# Shaping a nanobody against a DUF2795 domain

A lone arginine stands among aspartates, glutamates and a small hydrophobic patch at this mostly helical site. It belongs to the target, a DUF2795 domain-containing protein from an Alphaproteobacteria bacterium.

Target sequence: MPQHNVSDTKPYQPVQITPYLKGADFPASKDELLECAEENNAPDDVICAIRSLRPSRFKTLTDITKSQTQNYH

Starting nanobody: QVQLVESGGGLVQPGGSLRLSCAASGFRVRHLNTAWFRQAPGKEREGVSWLARGSDDTTYVDSVKDRFTISRHNANNTVYLQMNMLKPEDTAIYYCAATYSDDLSRAAEGYKYWGQGTQVTVSS

The predicted pose of the binder on its target:
Amino acid sequence: MPQHNVSDTKPYQPVQITPYLKGADFPASKDELLECAEENNAPDDVICAIRSLRPSRFKTLTDITKSQTQNYH
Amino acid sequence: QVQLVESGGGLVQPGGSLRLSCAASGFRVRHLNTAWFRQAPGKEREGVSWLARGSDDTTYVDSVKDRFTISRHNANNTVYLQMNMLKPEDTAIYYCAATYSDDLSRAAEGYKYWGQGTQVTVSS
């Protein structure tokens, strides 16, 4: 991941997924995360963000945050 | 837990109409790609109609085009299949199916969630 950001003066903040994953058991598949988010009444943009994650399985919540950052390359 | 429950099947004369319902619980249907499949005795399950999430684009197998209409009712969390001009070859068990995946597969293997099916019989 590059550290210098000469061309990026306004960082983009991804939608927050983890508040909607209360009760999730890890490791989890993407489908399991989507089901958990639905049970937590996640808004449409959170559902879309989970769907857009590249991995199909996640070991920890940190893997989700890493995947969101990679999606904005 | 995701559940899909089909209803509305029955016995109908050729040329008649039926409306199948697929009631969903455990998710909001607007978040999934949904489809209807059918299986006649001794035949493999085949896709009938597909409804894309978001865009609401619809697709139909050629044999039912202009006779069947798939639709989604978000307020009732239900997907419908309106079947008009029914023919004996439409006789089958009809299944509602859904998936979060956006690969837009038309094959049964692309769908994770399935209902139990509802029988449609078209006979004179």
């Amino acid at each position: 991941m590059p550290q210098h950001n000469v061309s990026d003066t306004k960082p983009y903040q991804p939608v927050q997924i983890t508040p909607y994953l209360k009760g999730a058991d890890f490791p989890a598949s993407k489908d399991e995360l989507l089901e958990c988010a639905e049970e937590n009444n996640a808004p449409d943009d959170v559902i879309c963000a989970i769907r857009s994650l590249r991995p199909s399985r996640f070991k920890t919540l940190t893997d989700i945050t890493k995947s969101q950052t990679q999606n904005y390359h | 837990q995701v559940q899909l429950v089909e209803s509305g099947g029955g016995l109908v004369q050729p040329g008649g109409s039926l409306r199948l319902s697929c009631a969903a619980s455990g998710f909001r249907v607007r978040h999934l790609n949904t489809a209807w499949f059918r299986q006649a005795p001794g035949k493999e399950r085949e896709g009938v109609s597909w409804l894309a999430r978001g865009s609401d684009d619809t697709t139909y197998v050629d044999s039912v085009k202009d006779r069947f209409t798939i639709s989604r009712h978000n307020a009732n969390n239900t997907v419908y299949l309106q079947m008009n001009m029914l023919k004996p070859e439409d006789t089958a068990i009809y299944y509602c199916a859904a998936t979060y995946s956006d690969d837009l597969s038309r094959a049964a293997e692309g769908y994770k969630y399935w209902g139990q099916g509802t029988q449609v019989t078209v006979s004179s």

All structures and outcomes here come from computation, not from experiment. Numbering is sequential along each chain rather than by an antibody scheme, and residues are the binder's unless marked as the target's.

In CDR1, F27, R28 and H31 surround target E38, while R30 pairs with target D44. R53 of CDR2 lies against the lone arginine, target R51. In CDR3, Y100, D102, K112 and Y113 meet target L34, R51, D31 and E35, respectively. Each round is compared with the incumbent, the best design so far.

## Round 1

R28I + Y100E + K112F is predicted to impair binding. The variant has no reliable pose, so explanations are tentative. It removes salt bridges to target E38 and D31 and replaces the ring on target L34 with a carboxylate, a plausible mismatch for acidic surroundings.

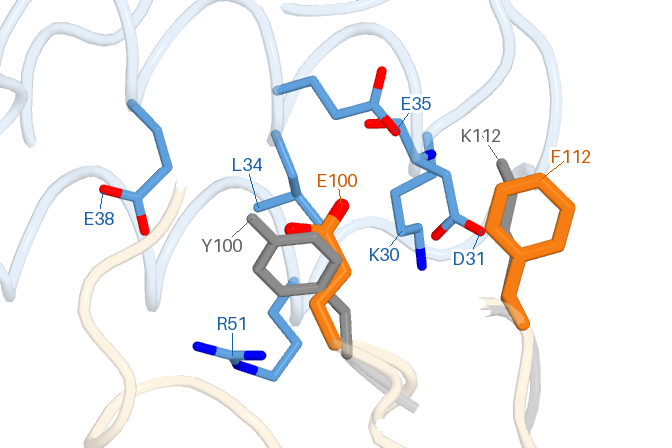
K112F and Y100E laid onto the earlier pose, with old side chains gray, new ones orange, and target residues including D31 and L34 blue. Each close-up shows one of several predicted models, with close polar atoms joined by dashes; the text follows the consensus of the predictions, so the two can differ.

## Round 2

R28G + Y100N is expected to hurt. The docking is uncertain, but glycine cannot reproduce R28's bonds to target E38 and the target A42 backbone, and asparagine offers target L34 little nonpolar surface.

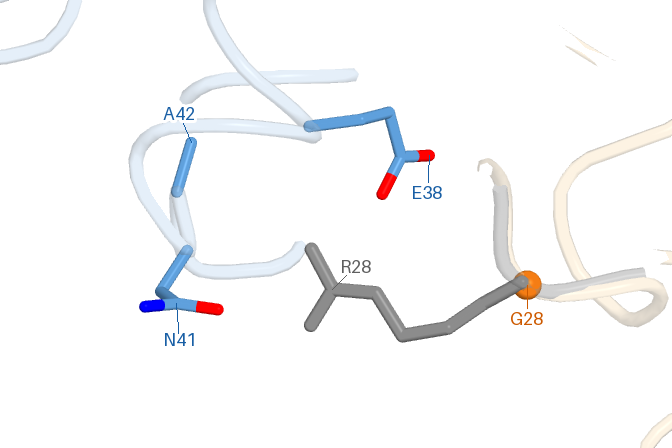
R28G laid onto the earlier pose, beside target E38, N41 and A42.

## Round 3

R30P + Y113H is predicted to be deleterious. No dependable complex emerges. Proline gives up the charge that pairs with target D44 and may constrain CDR1, while the shorter histidine may miss tyrosine's hydrogen bond to target E35.

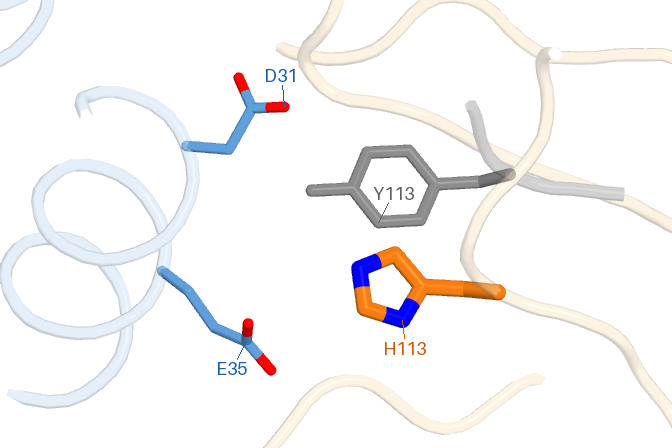
Y113H with target D31 and E35.

## Round 4

R53F + Y100L is predicted to be neutral, so the starting design remains the incumbent. Removing a like charge beside target R51 might offset losing the ring on target L34, although the pose is too uncertain to show this.

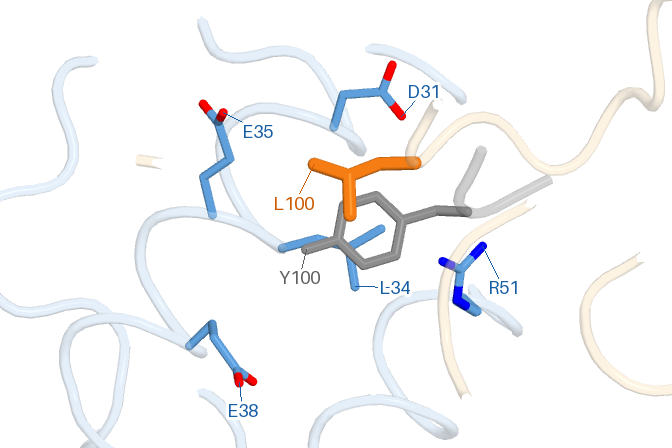
Y100L with target L34, E35 and E38.

## Round 5

H31V + Y100H is expected to reduce affinity. Valine cannot make H31's side-chain hydrogen bonds to target E38 and D44, and histidine offers target L34 a smaller, more polar ring. Without a trustworthy pose, both remain possible causes.

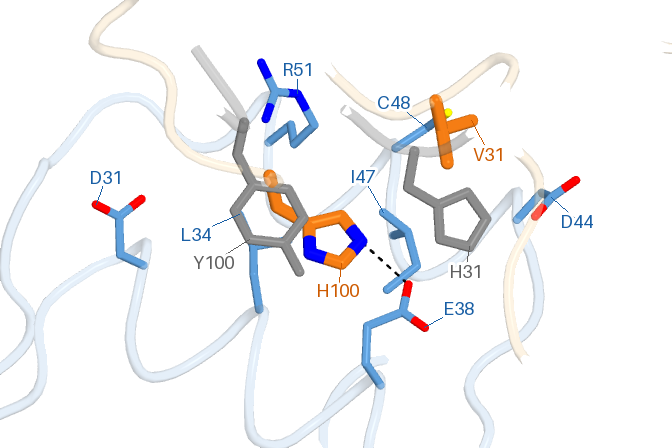
H31V and Y100H with target L34, E38, D44 and I47.

## Round 6

R53F alone is predicted to improve binding, and the variant becomes the incumbent. Phenylalanine still rests against target R51, though H31 loses its packing against target E38. The likely gain is relief from repulsion between the arginines. In hindsight, Y100L probably cancels this benefit in round 4.

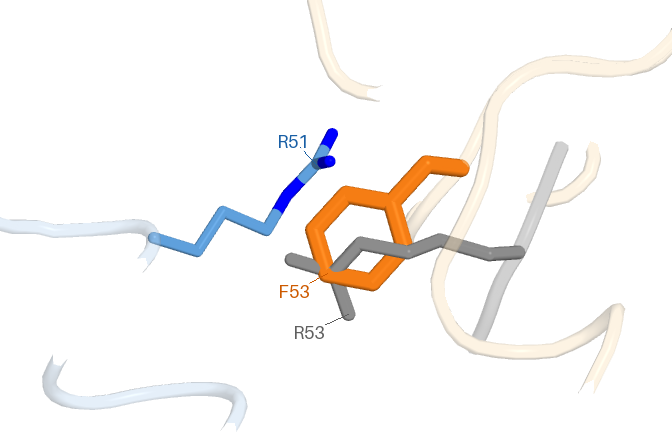
R53F with target R51.

## Round 7

F53Y + Y100F is predicted to boost binding, and both substitutions carry forward. Y53 stays against target R51. F100 keeps the contact with target L34 and the backbone hydrogen bond to target R51, and now also lies along target E35 and E38. CDR1 gains contacts with target E38 and E39. Broader packing may explain the result, but neither substitution is tested alone.

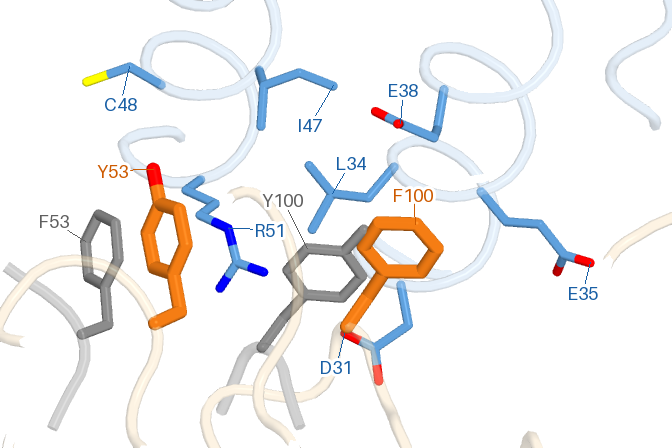
Y100F and F53Y with target L34, E35, E38 and R51.

## Round 8

R28L + S101D is predicted to diminish binding sharply. The variant cannot be placed with confidence. Leucine forfeits the salt bridge to target E38, and aspartate puts negative charge where serine grazes target D31, so lost attraction and new repulsion may combine.

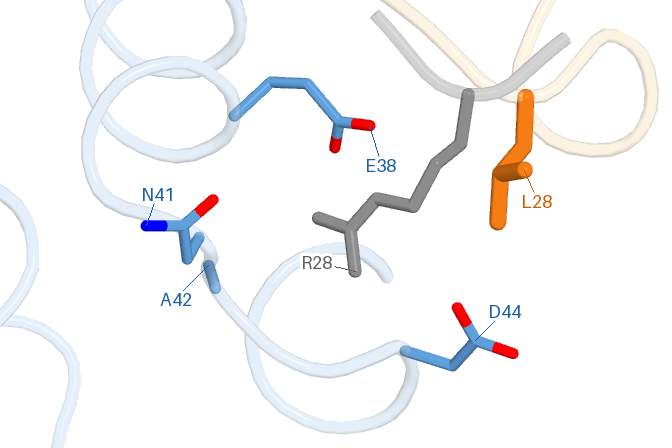
R28L with target E38, N41 and A42.

## Round 9

F100L + D102T is expected to hurt badly. Leucine retains contact with target L34 and E35 but no longer reaches target E38. Threonine merely brushes target R51, where aspartate forms a salt bridge. Either loss could be responsible.

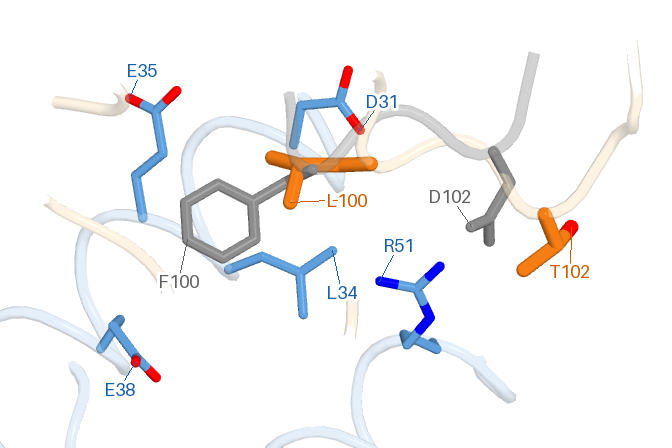
F100L and D102T with target L34, E35, E38 and R51.

## Round 10

H31R + S55G + F100W is expected to enhance affinity, and all three enter the incumbent. R31 turns histidine's hydrogen bonds with target E38 and D44 into salt bridges and still packs against target I47. It also bonds to the target A42 backbone, which R28 leaves for target N41. The larger ring of W100 extends the packing to target D31.

Added positive charge and aromatic surface both plausibly suit the site, though their shares are unknown. Position 55 has no lasting contact before or after.

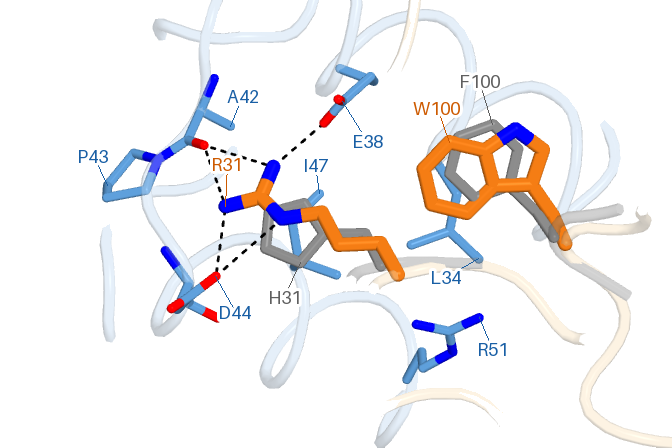
H31R and F100W with target L34, E38, A42, D44 and I47.

## Round 11

With R28N + D102N, binding is predicted to diminish. The asparagines keep target E38 and R51 as their respective partners, but hydrogen bonds replace the salt bridges, and the link to target N41 disappears. This suggests that polarity alone is no substitute for charge or reach at one or both positions.

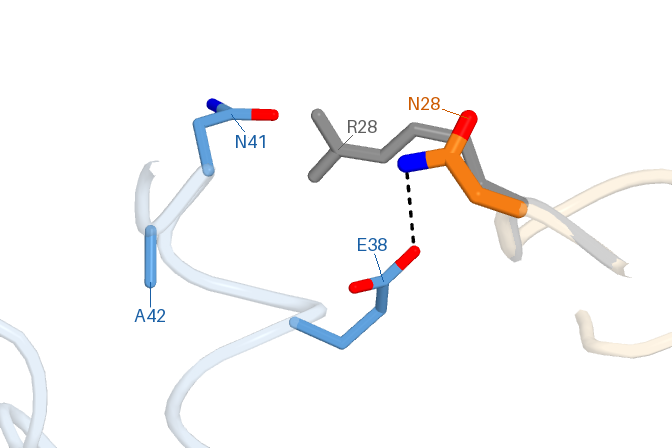
R28N with target E38, N41 and A42.

## Round 12

F27I + Y53F is predicted to be deleterious. Position 27 still lies against target E38 and position 53 against target R51, so the contacts leave the decline unexplained.

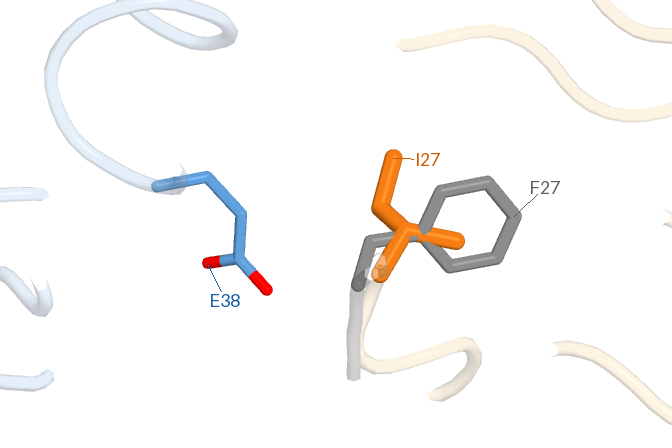
F27I with target E38.

## Round 13

R28K + R31K is predicted to impair binding severely. Charge is conserved, yet no reliable pose results. Arginine's flat guanidinium group can bond to several partners at once, and lysine may be unable to sustain the network with target E38, N41, A42 and D44.

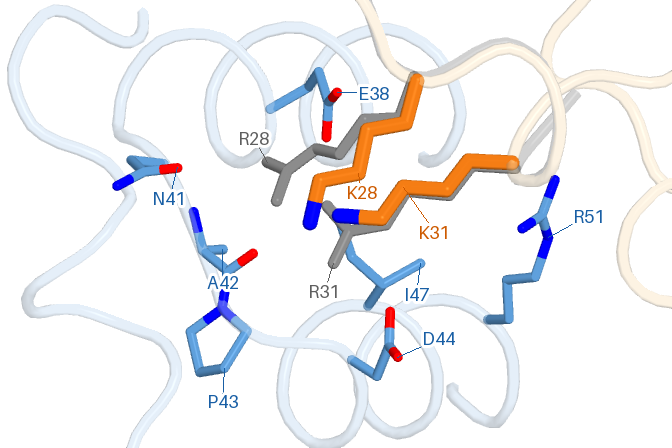
R28K and R31K laid onto the earlier pose, near target E38, N41, A42 and D44.

## Round 14

A107R + Y113K is predicted to be beneficial, and both substitutions are kept. K113 forms a salt bridge with target E35 in place of tyrosine's hydrogen bond. W100 gains a hydrogen bond to that glutamate and packing against target I47 and R51. Meanwhile, salt bridges from D102 to target R51 and from K112 to target E35 are lost.

Position 107 has no stable contact either way, though its new charge could favor an acidic target from a distance.

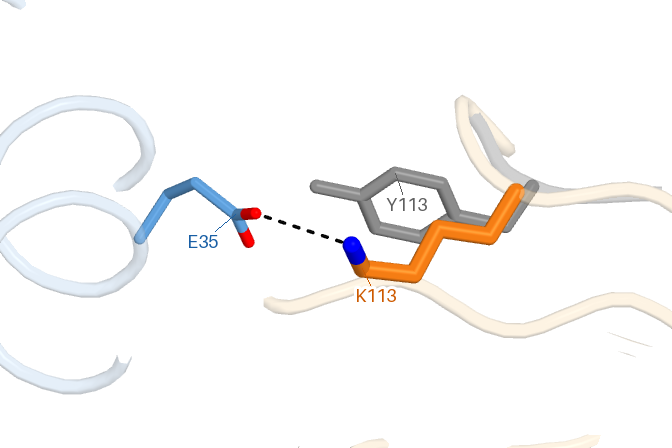
Y113K with target E35.

## Round 15

R30I + K113H is expected to reduce affinity greatly. Isoleucine loses the salt bridge to target D44, and histidine, mostly uncharged at neutral pH, scarcely reaches target E35. The effect appears to spread: R28 loses its salt bridge to target E38 and its bond to target N41, and W100 its hydrogen bond to target E35.

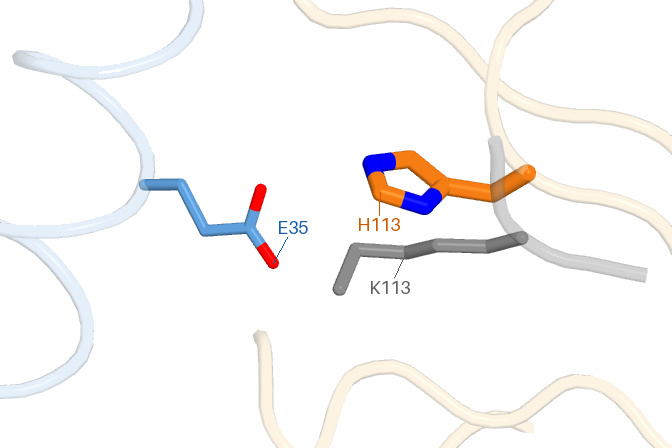
K113H with target E35.

## Round 16

R31H + L32D is predicted to be strongly deleterious. The binding mode is unresolved. Returning to histidine presumably sacrifices the salt bridges to target E38 and D44, but earlier incumbents dock with H31. That casts suspicion on L32D too, which might disturb the loop, since L32 itself only skims target R51.

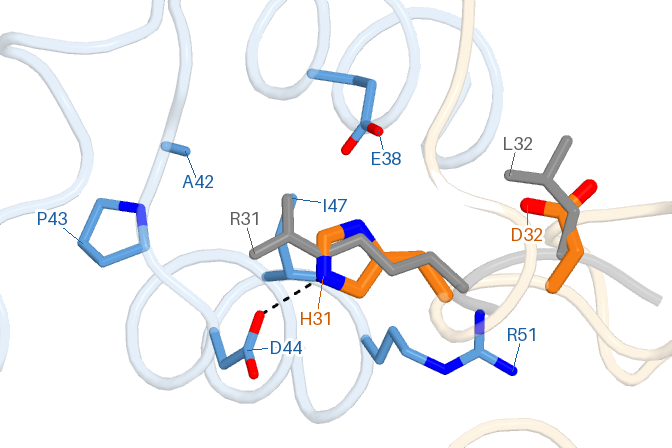
R31H and L32D with target E38, D44, I47 and R51.

## Round 17

On its own, R31D is predicted to diminish binding steeply. Although no pose is convincing, the single substitution ties the loss to position 31. A short, negative side chain would likely be repelled by target E38 and D44, the carboxylates that arginine bridges.

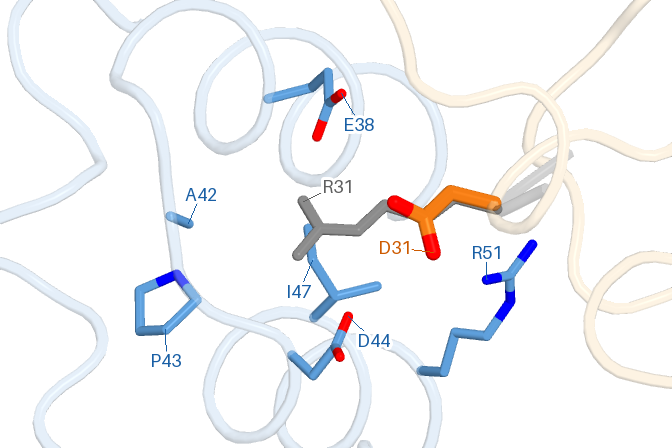
R31D laid onto the earlier pose, near target E38, D44 and I47.

## Round 18

F27L + S101A is expected to hurt considerably. It removes the ring against target E38 and a hydroxyl at the fringe of target D31. The variant has no dependable pose, and these modest contacts do not account for so large a loss.

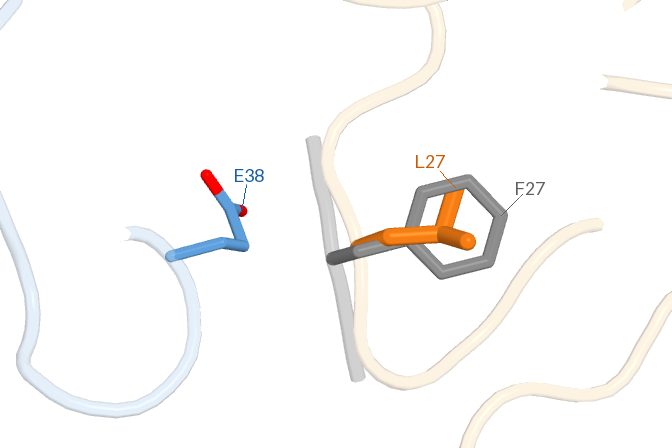
F27L with target E38.

## The final design

The best design is the incumbent from round 14, predicted to bind far better than the start. It carries H31R + R53Y + S55G + Y100W + A107R + Y113K, and its interface is modelled with confidence.

Final sequence: QVQLVESGGGLVQPGGSLRLSCAASGFRVRRLNTAWFRQAPGKEREGVSWLAYGGDDTTYVDSVKDRFTISRHNANNTVYLQMNMLKPEDTAIYYCAATWSDDLSRRAEGYKKWGQGTQVTVSS

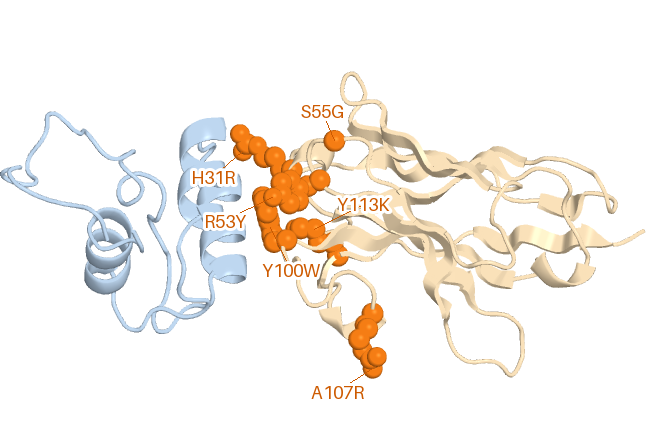
The whole final complex, with the target pale blue, the binder pale orange and side chains that differ from the start as orange spheres.

## What this target wants

The predictions favor positive charge facing the target's acids: arginines at 28, 30 and 31 to engage target E38 and D44, and lysine at 113 for target E35. They also favor aromatic packing, with tryptophan at 100 spread over target L34, I47 and their neighbors, phenylalanine at 27 on target E38, and an uncharged ring at 53 against target R51. Only positions 31 and 53 are tested singly, so the other preferences rest on combined substitutions.

The predictions argue against like charges facing each other, whether arginine at 53 or aspartate at 31. They also disfavor designs that replace the CDR1 arginines, even with lysine, or trade the rings at 27 and 100 for aliphatic or, at 100, small polar side chains.